# Designing a minibinder for an acyl carrier protein

A serine at the start of a helix is the signature of an acyl carrier protein, the point where it attaches the arm that holds its cargo. Our target is one such protein from Streptomycetaceae, and its binding partner is an 86-residue helical minibinder. Every structure and change in binding here is a computer's forecast, and none has been observed in an experiment.

Target sequence: MTDSHSVLFTDLRAILVEELRFPAAQITPTAPVHDLEFDSLARMELSVALEHRLGICVLPETLHAVETLHDIITLVQVAMTPSAPPAGDPE

Starting binder: SRLRRRAEALVAGVKDPEDRRILMNFYIDLLEMTEKAERSKRARRRLKRFLRTVIVLAGQKAERSPAARTQLEISEAFFDYLDALD

Modelled complex:
Amino acid sequence: MTDSHSVLFTDLRAILVEELRFPAAQITPTAPVHDLEFDSLARMELSVALEHRLGICVLPETLHAVETLHDIITLVQVAMTPSAPPAGDPE
Amino acid sequence: SRLRRRAEALVAGVKDPEDRRILMNFYIDLLEMTEKAERSKRARRRLKRFLRTVIVLAGQKAERSPAARTQLEISEAFFDYLDALD
Repeated sequence: MTDSHSVLFTDLRAILVEELRFPAAQITPTAPVHDLEFDSLARMELSVALEHRLGICVLPETLHAVETLHDIITLVQVAMTPSAPPAGDPE
Repeated sequence: SRLRRRAEALVAGVKDPEDRRILMNFYIDLLEMTEKAERSKRARRRLKRFLRTVIVLAGQKAERSPAARTQLEISEAFFDYLDALD
């Protein structure tokens, strides 16, 4: 649990269990959000909790498109990354 | 309807168009959640818990952010309405 992904998942898991009241056993990185009650209130609750706990802005409409909890970690990692130059380098 | 008129007036008073859009979406979602909360004690407790959190966080920013002030006032109005149903 020493890389940034593992630390962020620990924080996300705590938010989902403690604040959104999801069953802890269902909270794994590959869990589909479809298997959770990830309704519009849950997306608003998560958006607010992310701002409060992590100081980042992830709007509820952005969360609407996620398919797994890993997708949420990706959004959080992007939002927490200090501004890097735009990727002007094509891949 | 008194709640709806107040909330709509508050959103309309927000000058920044992006803030107004975000607050309108917040209001529309709250209306939907409130309809469910009128018929379900579990949904009402969940929504009130959420609104209590928003009131604290928006309140911390309200003096320096008109959008946060508006979010605070809308959240307080919906919370008071839901609290009166209990």

That serine is Ser40. The target helix it begins continues through Leu41, Met44 and Val48, with the acidic Glu37, Asp39, Glu45, Glu51 and Glu61 around the site. The binder faces this surface with its second and third helices.

All substitutions are in the binder. Each mutant is made from, and compared with, the current lead, which at first is the starting design.

## Alanine in place of Met33

Met33, on the binder's second helix, rests against the target's Leu41 and Met44. What happens when it shrinks to alanine?

Prediction: The mutant is expected to be a stronger binder and becomes the current lead. Ala33 only grazes the same target residues. A small side chain may let the helices settle together more comfortably.

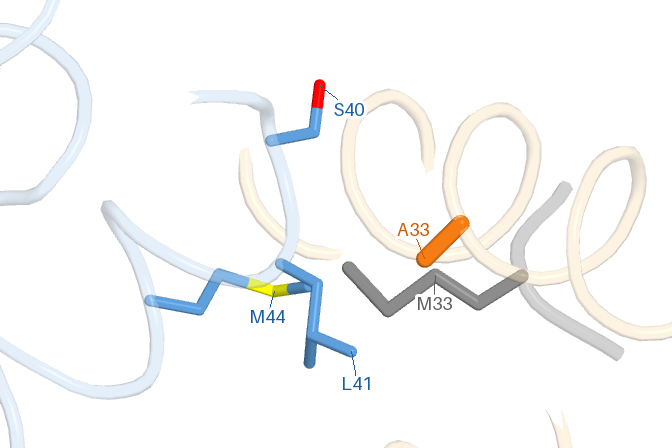
Alanine in place of Met33 near Ser40, Leu41 and Met44, with the old side chain gray, the new one orange and target residues blue. Throughout, dashed lines are the polar contacts of just the one model drawn; the discussion ignores those that don't recur across predictions.

## Tyrosines in place of Arg46 and Leu47

On the third helix, Arg46 touches the target's Leu41 and forms a salt bridge with its Glu45, while Leu47 also meets Leu41. How does a pair of tyrosines fare?

Prediction: The pair is computed to be highly unfavorable, and the lead stays. The model finds no convincing way to dock this mutant. Lost charge pairing or crowding by the rings could be responsible.

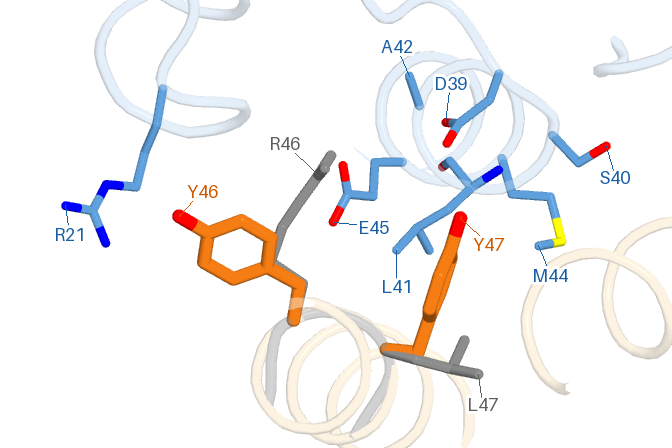
Tyrosines in place of Arg46 and Leu47, overlaid on the earlier design's pose near the target's Asp39, Leu41 and Glu45.

## Lysine in place of Leu30, threonine in place of Lys36

Both positions are on the second helix, where Leu30 contacts the target's Met44 and Lys36 pairs with its Asp39. What do lysine at 30 and threonine at 36 do?

Prediction: Binding is predicted to be far weaker, with no reliable placement on the target, so neither is kept. Lysine brings charge to a greasy contact and threonine cannot form a salt bridge. Either could matter.

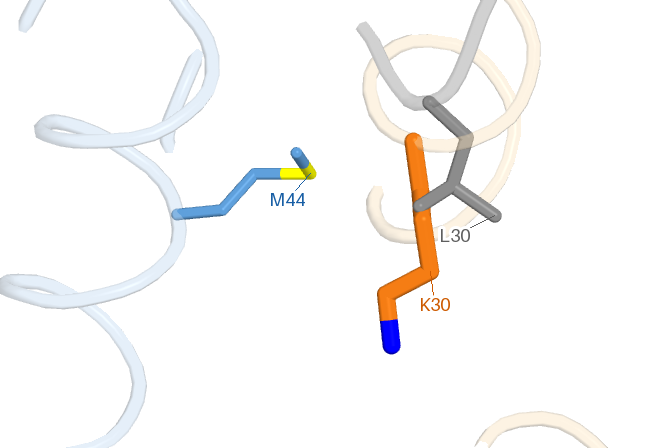
Lysine in place of Leu30 beside the target's Met44.

## Proline in place of Leu30, lysine in place of Leu47

These leucines lie against the target's Met44 and Leu41, respectively. What follows from swapping them for proline and lysine?

Prediction: The combination is predicted to be severely damaging and is dropped. Its bound arrangement is uncertain. Both hydrophobic side chains are gone, and proline may also distort the second helix.

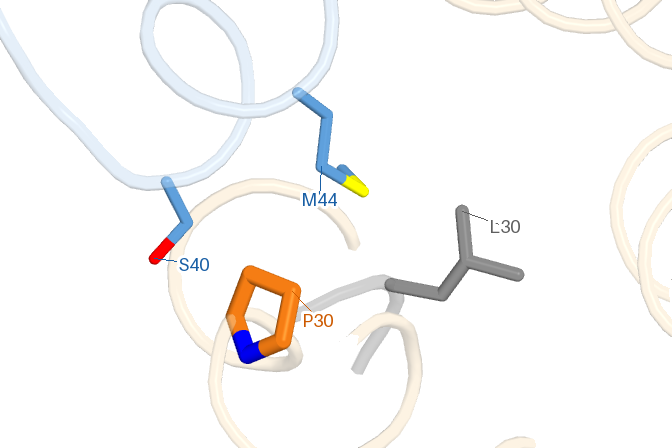
Proline in place of Leu30, overlaid on the earlier design's pose near the target's Ser40 and Met44.

## Leucine in place of Ala67

Ala67 sits on the fourth helix and makes no lasting contact with the target. Does a larger side chain change anything?

Prediction: Leucine is predicted to be tolerated, with essentially no change, and the lead stands. It also stays clear of the target. The binder's Arg49 is no longer close to the target's like-charged Arg21, but this brings no evident benefit.

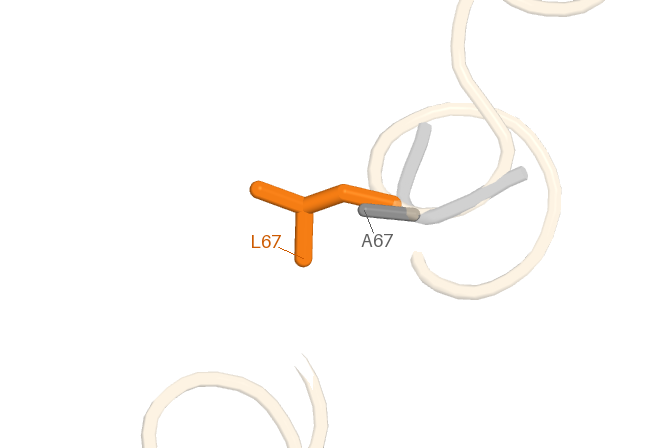
Leucine in place of Ala67, with no target residue near enough to show.

## Phenylalanine in place of Asn25

Asn25, on the second helix, hydrogen-bonds to the target's Glu61. How does an aromatic ring compare?

Prediction: This mutant is predicted to bind more weakly and is set aside. Phe25 leans on Glu61 without a hydrogen bond, and the binder's Leu30 loses touch with the target's Met44. An acidic side chain probably suits a polar partner better.

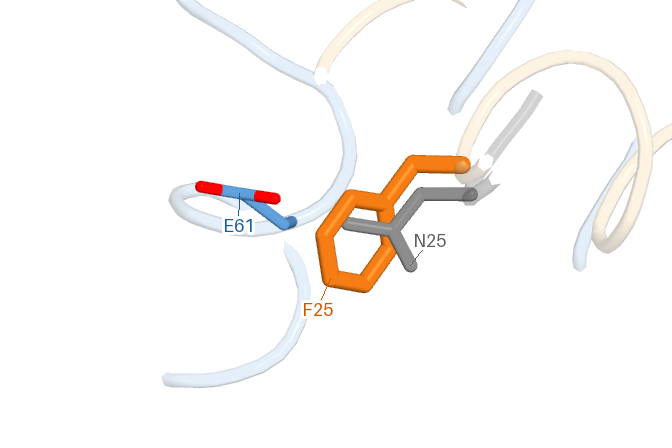
Phenylalanine in place of Asn25 beside the target's Glu61.

## Glutamine in place of Phe50

Phe50 reaches from the third helix to the target's Leu41, Met44, Glu45 and Val48. What is the effect of glutamine here?

Prediction: A much weaker binder is expected, so Phe50 stays. No trustworthy complex emerges. A flexible amide is probably a poor cover for this largely hydrophobic patch.

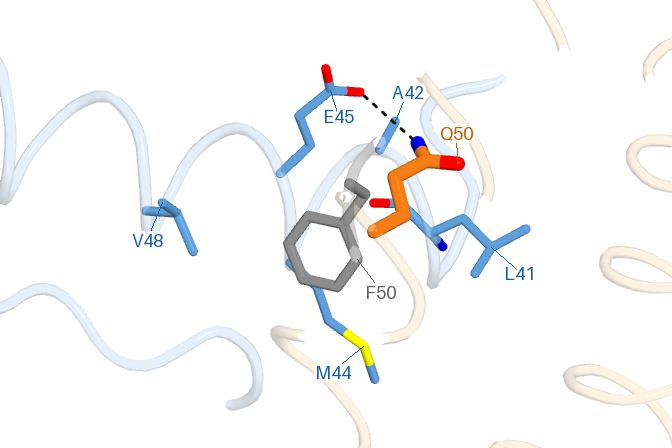
Glutamine in place of Phe50 among the target's Leu41, Met44, Glu45 and Val48.

## Tyrosine in place of Arg21, tryptophan in place of Leu47

The binder's Arg21, on the second helix, forms a salt bridge with the target's Glu61, and Leu47 touches the target's Leu41. How do aromatics perform at both positions?

Prediction: Together they are computed to be very unfavorable, leave the docking unresolved, and are discarded. Every mutant that replaces Leu47 has fared badly, but each has a second substitution, so the leucine's own role remains unclear.

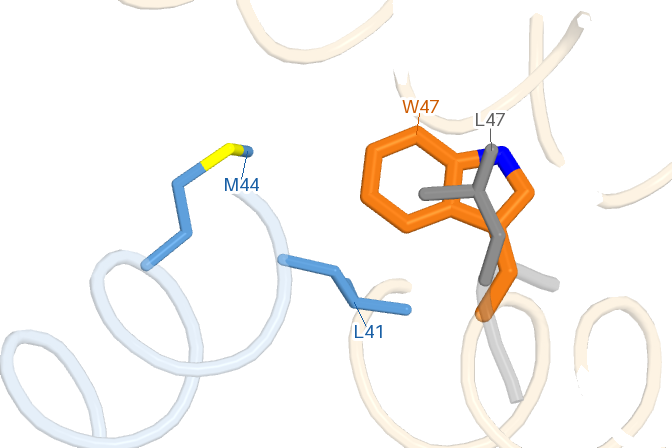
Tryptophan in place of Leu47 near the target's Leu41 and Met44.

## Asparagine in place of Phe50

Back at the ring that spans the target's Leu41, Met44, Glu45 and Val48, what does the shorter amide, asparagine, do?

Prediction: It is predicted to bind far more weakly, again without a credible docked structure, and the lead is unchanged. The matching results for both amides suggest that this patch needs a large nonpolar side chain.

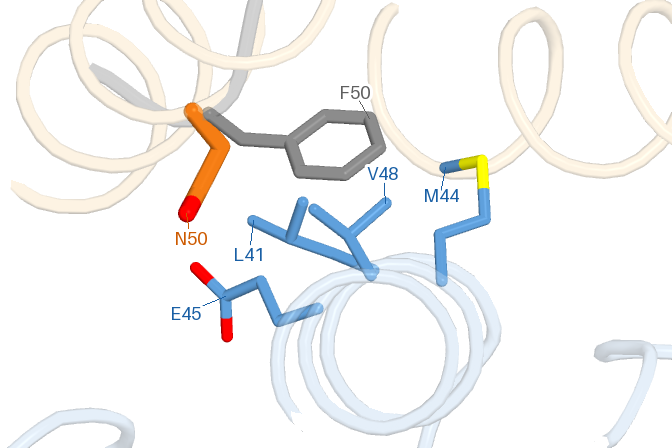
Asparagine in place of Phe50, overlaid on the earlier design's pose by the target's Leu41, Met44, Glu45 and Val48.

## Glutamate in place of Gln60, lysine in place of Leu72

Neither Gln60 on the third helix nor Leu72 on the fourth keeps up a contact with the target. What does charging both positions do?

Prediction: The pair is predicted to be advantageous and joins Ala33 in the current lead. Neither new residue engages the target, so the contacts do not explain the gain.

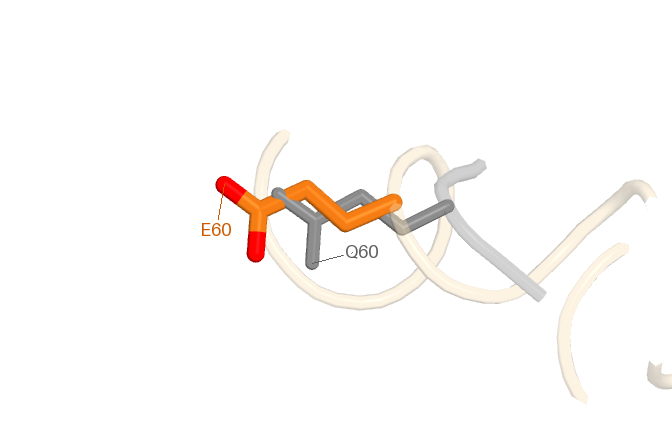
Glutamate in place of Gln60, with no target residue in range.

## Leucine in place of Phe26, arginine in place of Lys36

On the second helix, Phe26 presses against the target's Met44 and Lys36 pairs with its Asp39. How do two chemically conservative swaps fare?

Prediction: Weaker binding is expected, and both are left behind. Arg36 keeps the salt bridge, whereas Leu26 hardly reaches Met44. Losing the ring looks the likelier cause, though neither substitution is tested alone.

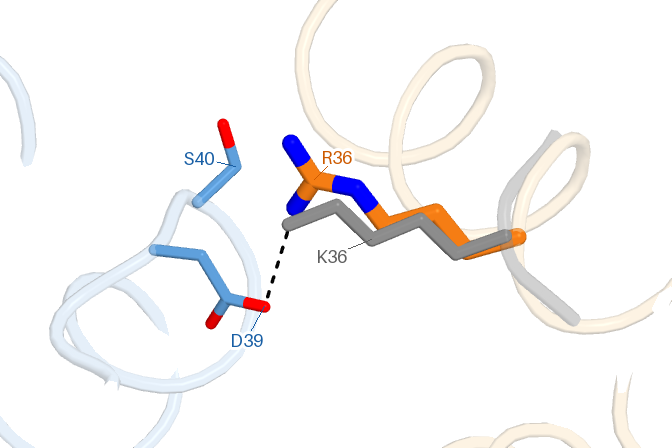
Arginine in place of Lys36 near the target's Asp39 and Ser40.

## Arginine in place of Glu8, proline in place of Ile28

Glu8 is on the first helix and Ile28 on the second, and neither consistently touches the target. What comes of reversing one charge and introducing a proline?

Prediction: The mutant is predicted to bind more tightly and takes over as the current lead.

The new residues make no stable target contact, but the interface shifts. The binder's Asn25 gains the target's Leu59 and a hydrogen bond to the backbone of Glu61, while Phe26 reaches the target's Ser47. The binder's Arg46 and Lys61 lose their salt bridges to Glu45 and Glu51, and Leu47 leaves Leu41. Proline might reshape the second helix, or arginine might suit the acidic target, but their effects cannot be separated.

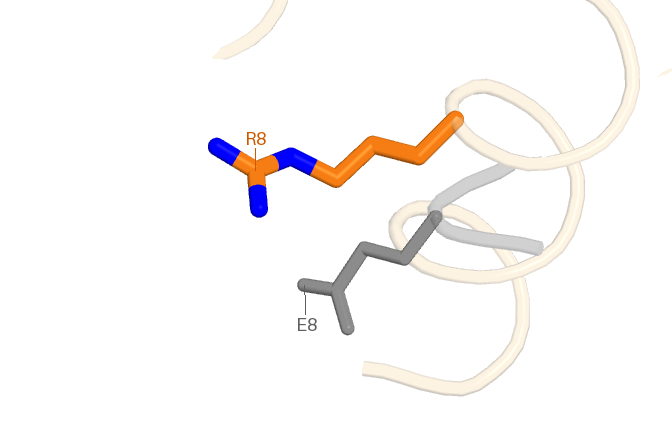
Arginine in place of Glu8, with no target residue close enough to draw.

## Asparagine in place of Arg21, tyrosine in place of Ala33

The binder's Arg21 now just brushes the target's Leu59, and Ala33 nestles against its Leu41. What happens with asparagine at 21 and tyrosine at 33?

Prediction: The effect is computed to be strongly unfavorable, so the lead holds.

Asn21 has no persistent contact, while Tyr33 still meets Leu41. The binder's Asp29 and Glu32 lose hydrogen bonds to the target's Ser40, and Lys36 parts from Asp39. New contacts, from the binder's Asn25 to Glu61 and its Lys61 to Glu51, apparently do not compensate. Bulk at 33 may push the helix away, consistent with alanine outdoing methionine, though Asn21 could contribute.

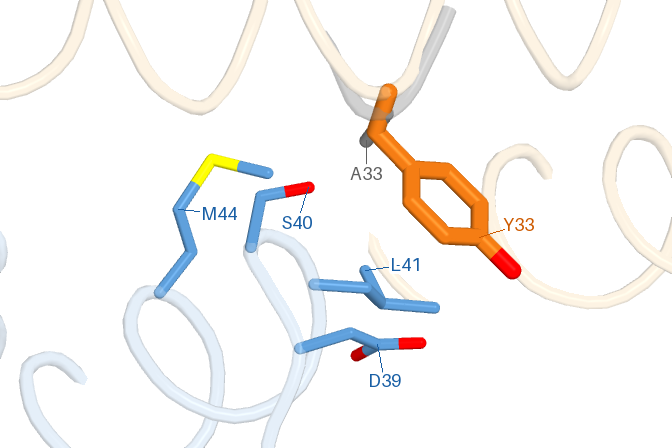
Tyrosine in place of Ala33 near the target's Asp39, Ser40, Leu41 and Met44.

## Arginine in place of Lys61

Lys61, on the third helix, makes only glancing contact with the target's Glu51. Does arginine behave differently?

Prediction: The swap is computed to be about neutral and is not adopted. Arg61 finds no regular partner, suggesting that this position contributes little in the current lead.

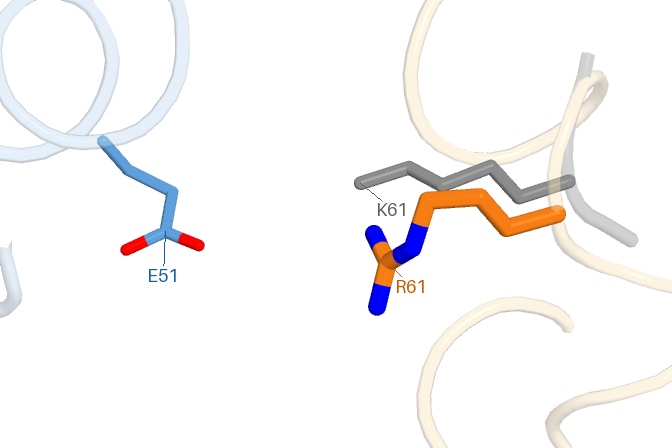
Arginine in place of Lys61 near the target's Glu51.

## Phenylalanine in place of Ile22

Ile22, on the second helix, sits against the target's Leu59. What does a bigger hydrophobic group do here?

Prediction: The mutant is expected to be a weaker binder, and Ile22 remains. Phe22 touches the target's Cys57 as well as Leu59, and the binder's Arg21 picks up the target's Glu91. However, Asn25 loses its hydrogen bonds to Glu61, including the one to the backbone. The extra bulk may displace that polar anchor.

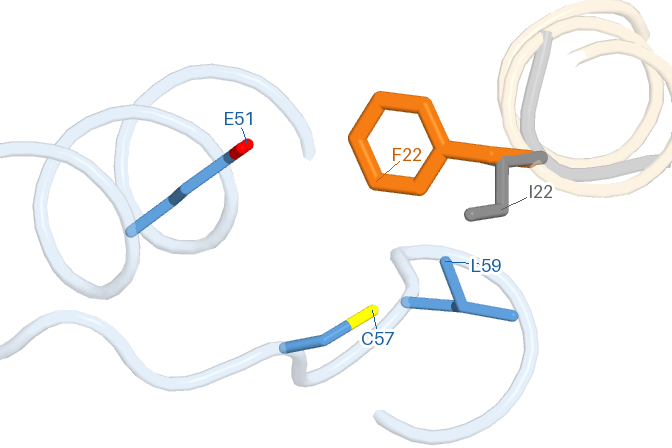
Phenylalanine in place of Ile22 near the target's Glu51, Cys57 and Leu59.

## Lysine in place of Asn25, arginine in place of Phe50

Asn25 touches the target's Leu59 and hydrogen-bonds to its Glu61, while Phe50 covers its Leu41, Met44, Glu45 and Val48. With acidic residues near both, how do positive charges fare?

Prediction: They are predicted to be highly damaging, give no dependable binding geometry, and are rejected. The result fits the earlier single substitutions at both positions, but the blame cannot be divided.

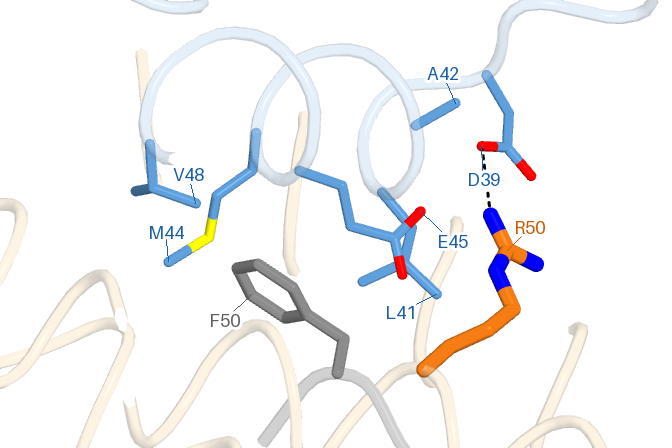
Arginine in place of Phe50 near the target's Leu41, Met44, Glu45 and Val48.

## What this target wants

The best design carries Arg8, Pro28, Ala33, Glu60 and Lys72. It is predicted to bind far more tightly than the starting design, and its interface is modelled with confidence.

Final binder: SRLRRRARALVAGVKDPEDRRILMNFYPDLLEATEKAERSKRARRRLKRFLRTVIVLAGEKAERSPAARTQKEISEAFFDYLDALD

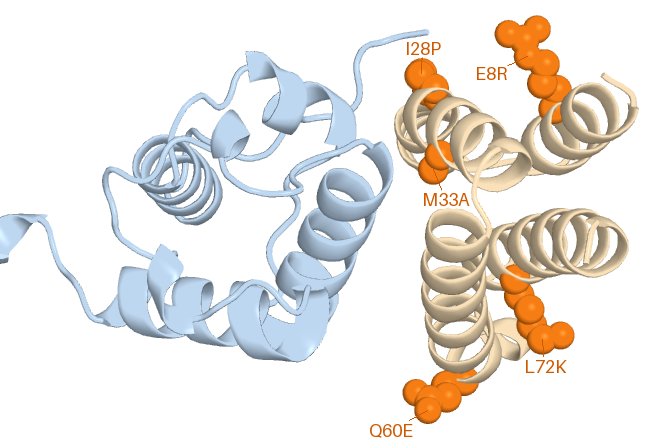
The final complex, with the target pale blue, the binder pale orange and side chains that differ from the start as orange spheres.

The predictions favor a hydrophobic center over the target's Leu41, Met44 and Val48. The binder's Phe50 has the clearest support, with Phe26 and Leu30 alongside it and a small residue at 33. At one edge, they favor Ile22 against the target's Leu59 and Asn25 hydrogen-bonding to its Glu61.

Polar contacts complete the modelled interface, although none of these is tested alone. The binder's Asp29 and Glu32 hydrogen-bond to the target's Ser40, and Asp29 also engages its Arg43 and His64. The binder's Lys36, Arg42 and Arg46 supply positive charge for the target's Glu37 and Asp39.

The predictions argue against polar residues at binder position 50 and aromatic rings at 22 or 25, and more tentatively against bulk at 33 or replacing Phe26, Leu30 or Leu47. They also favor exploring beyond the contact surface, since most of the retained substitutions lie there.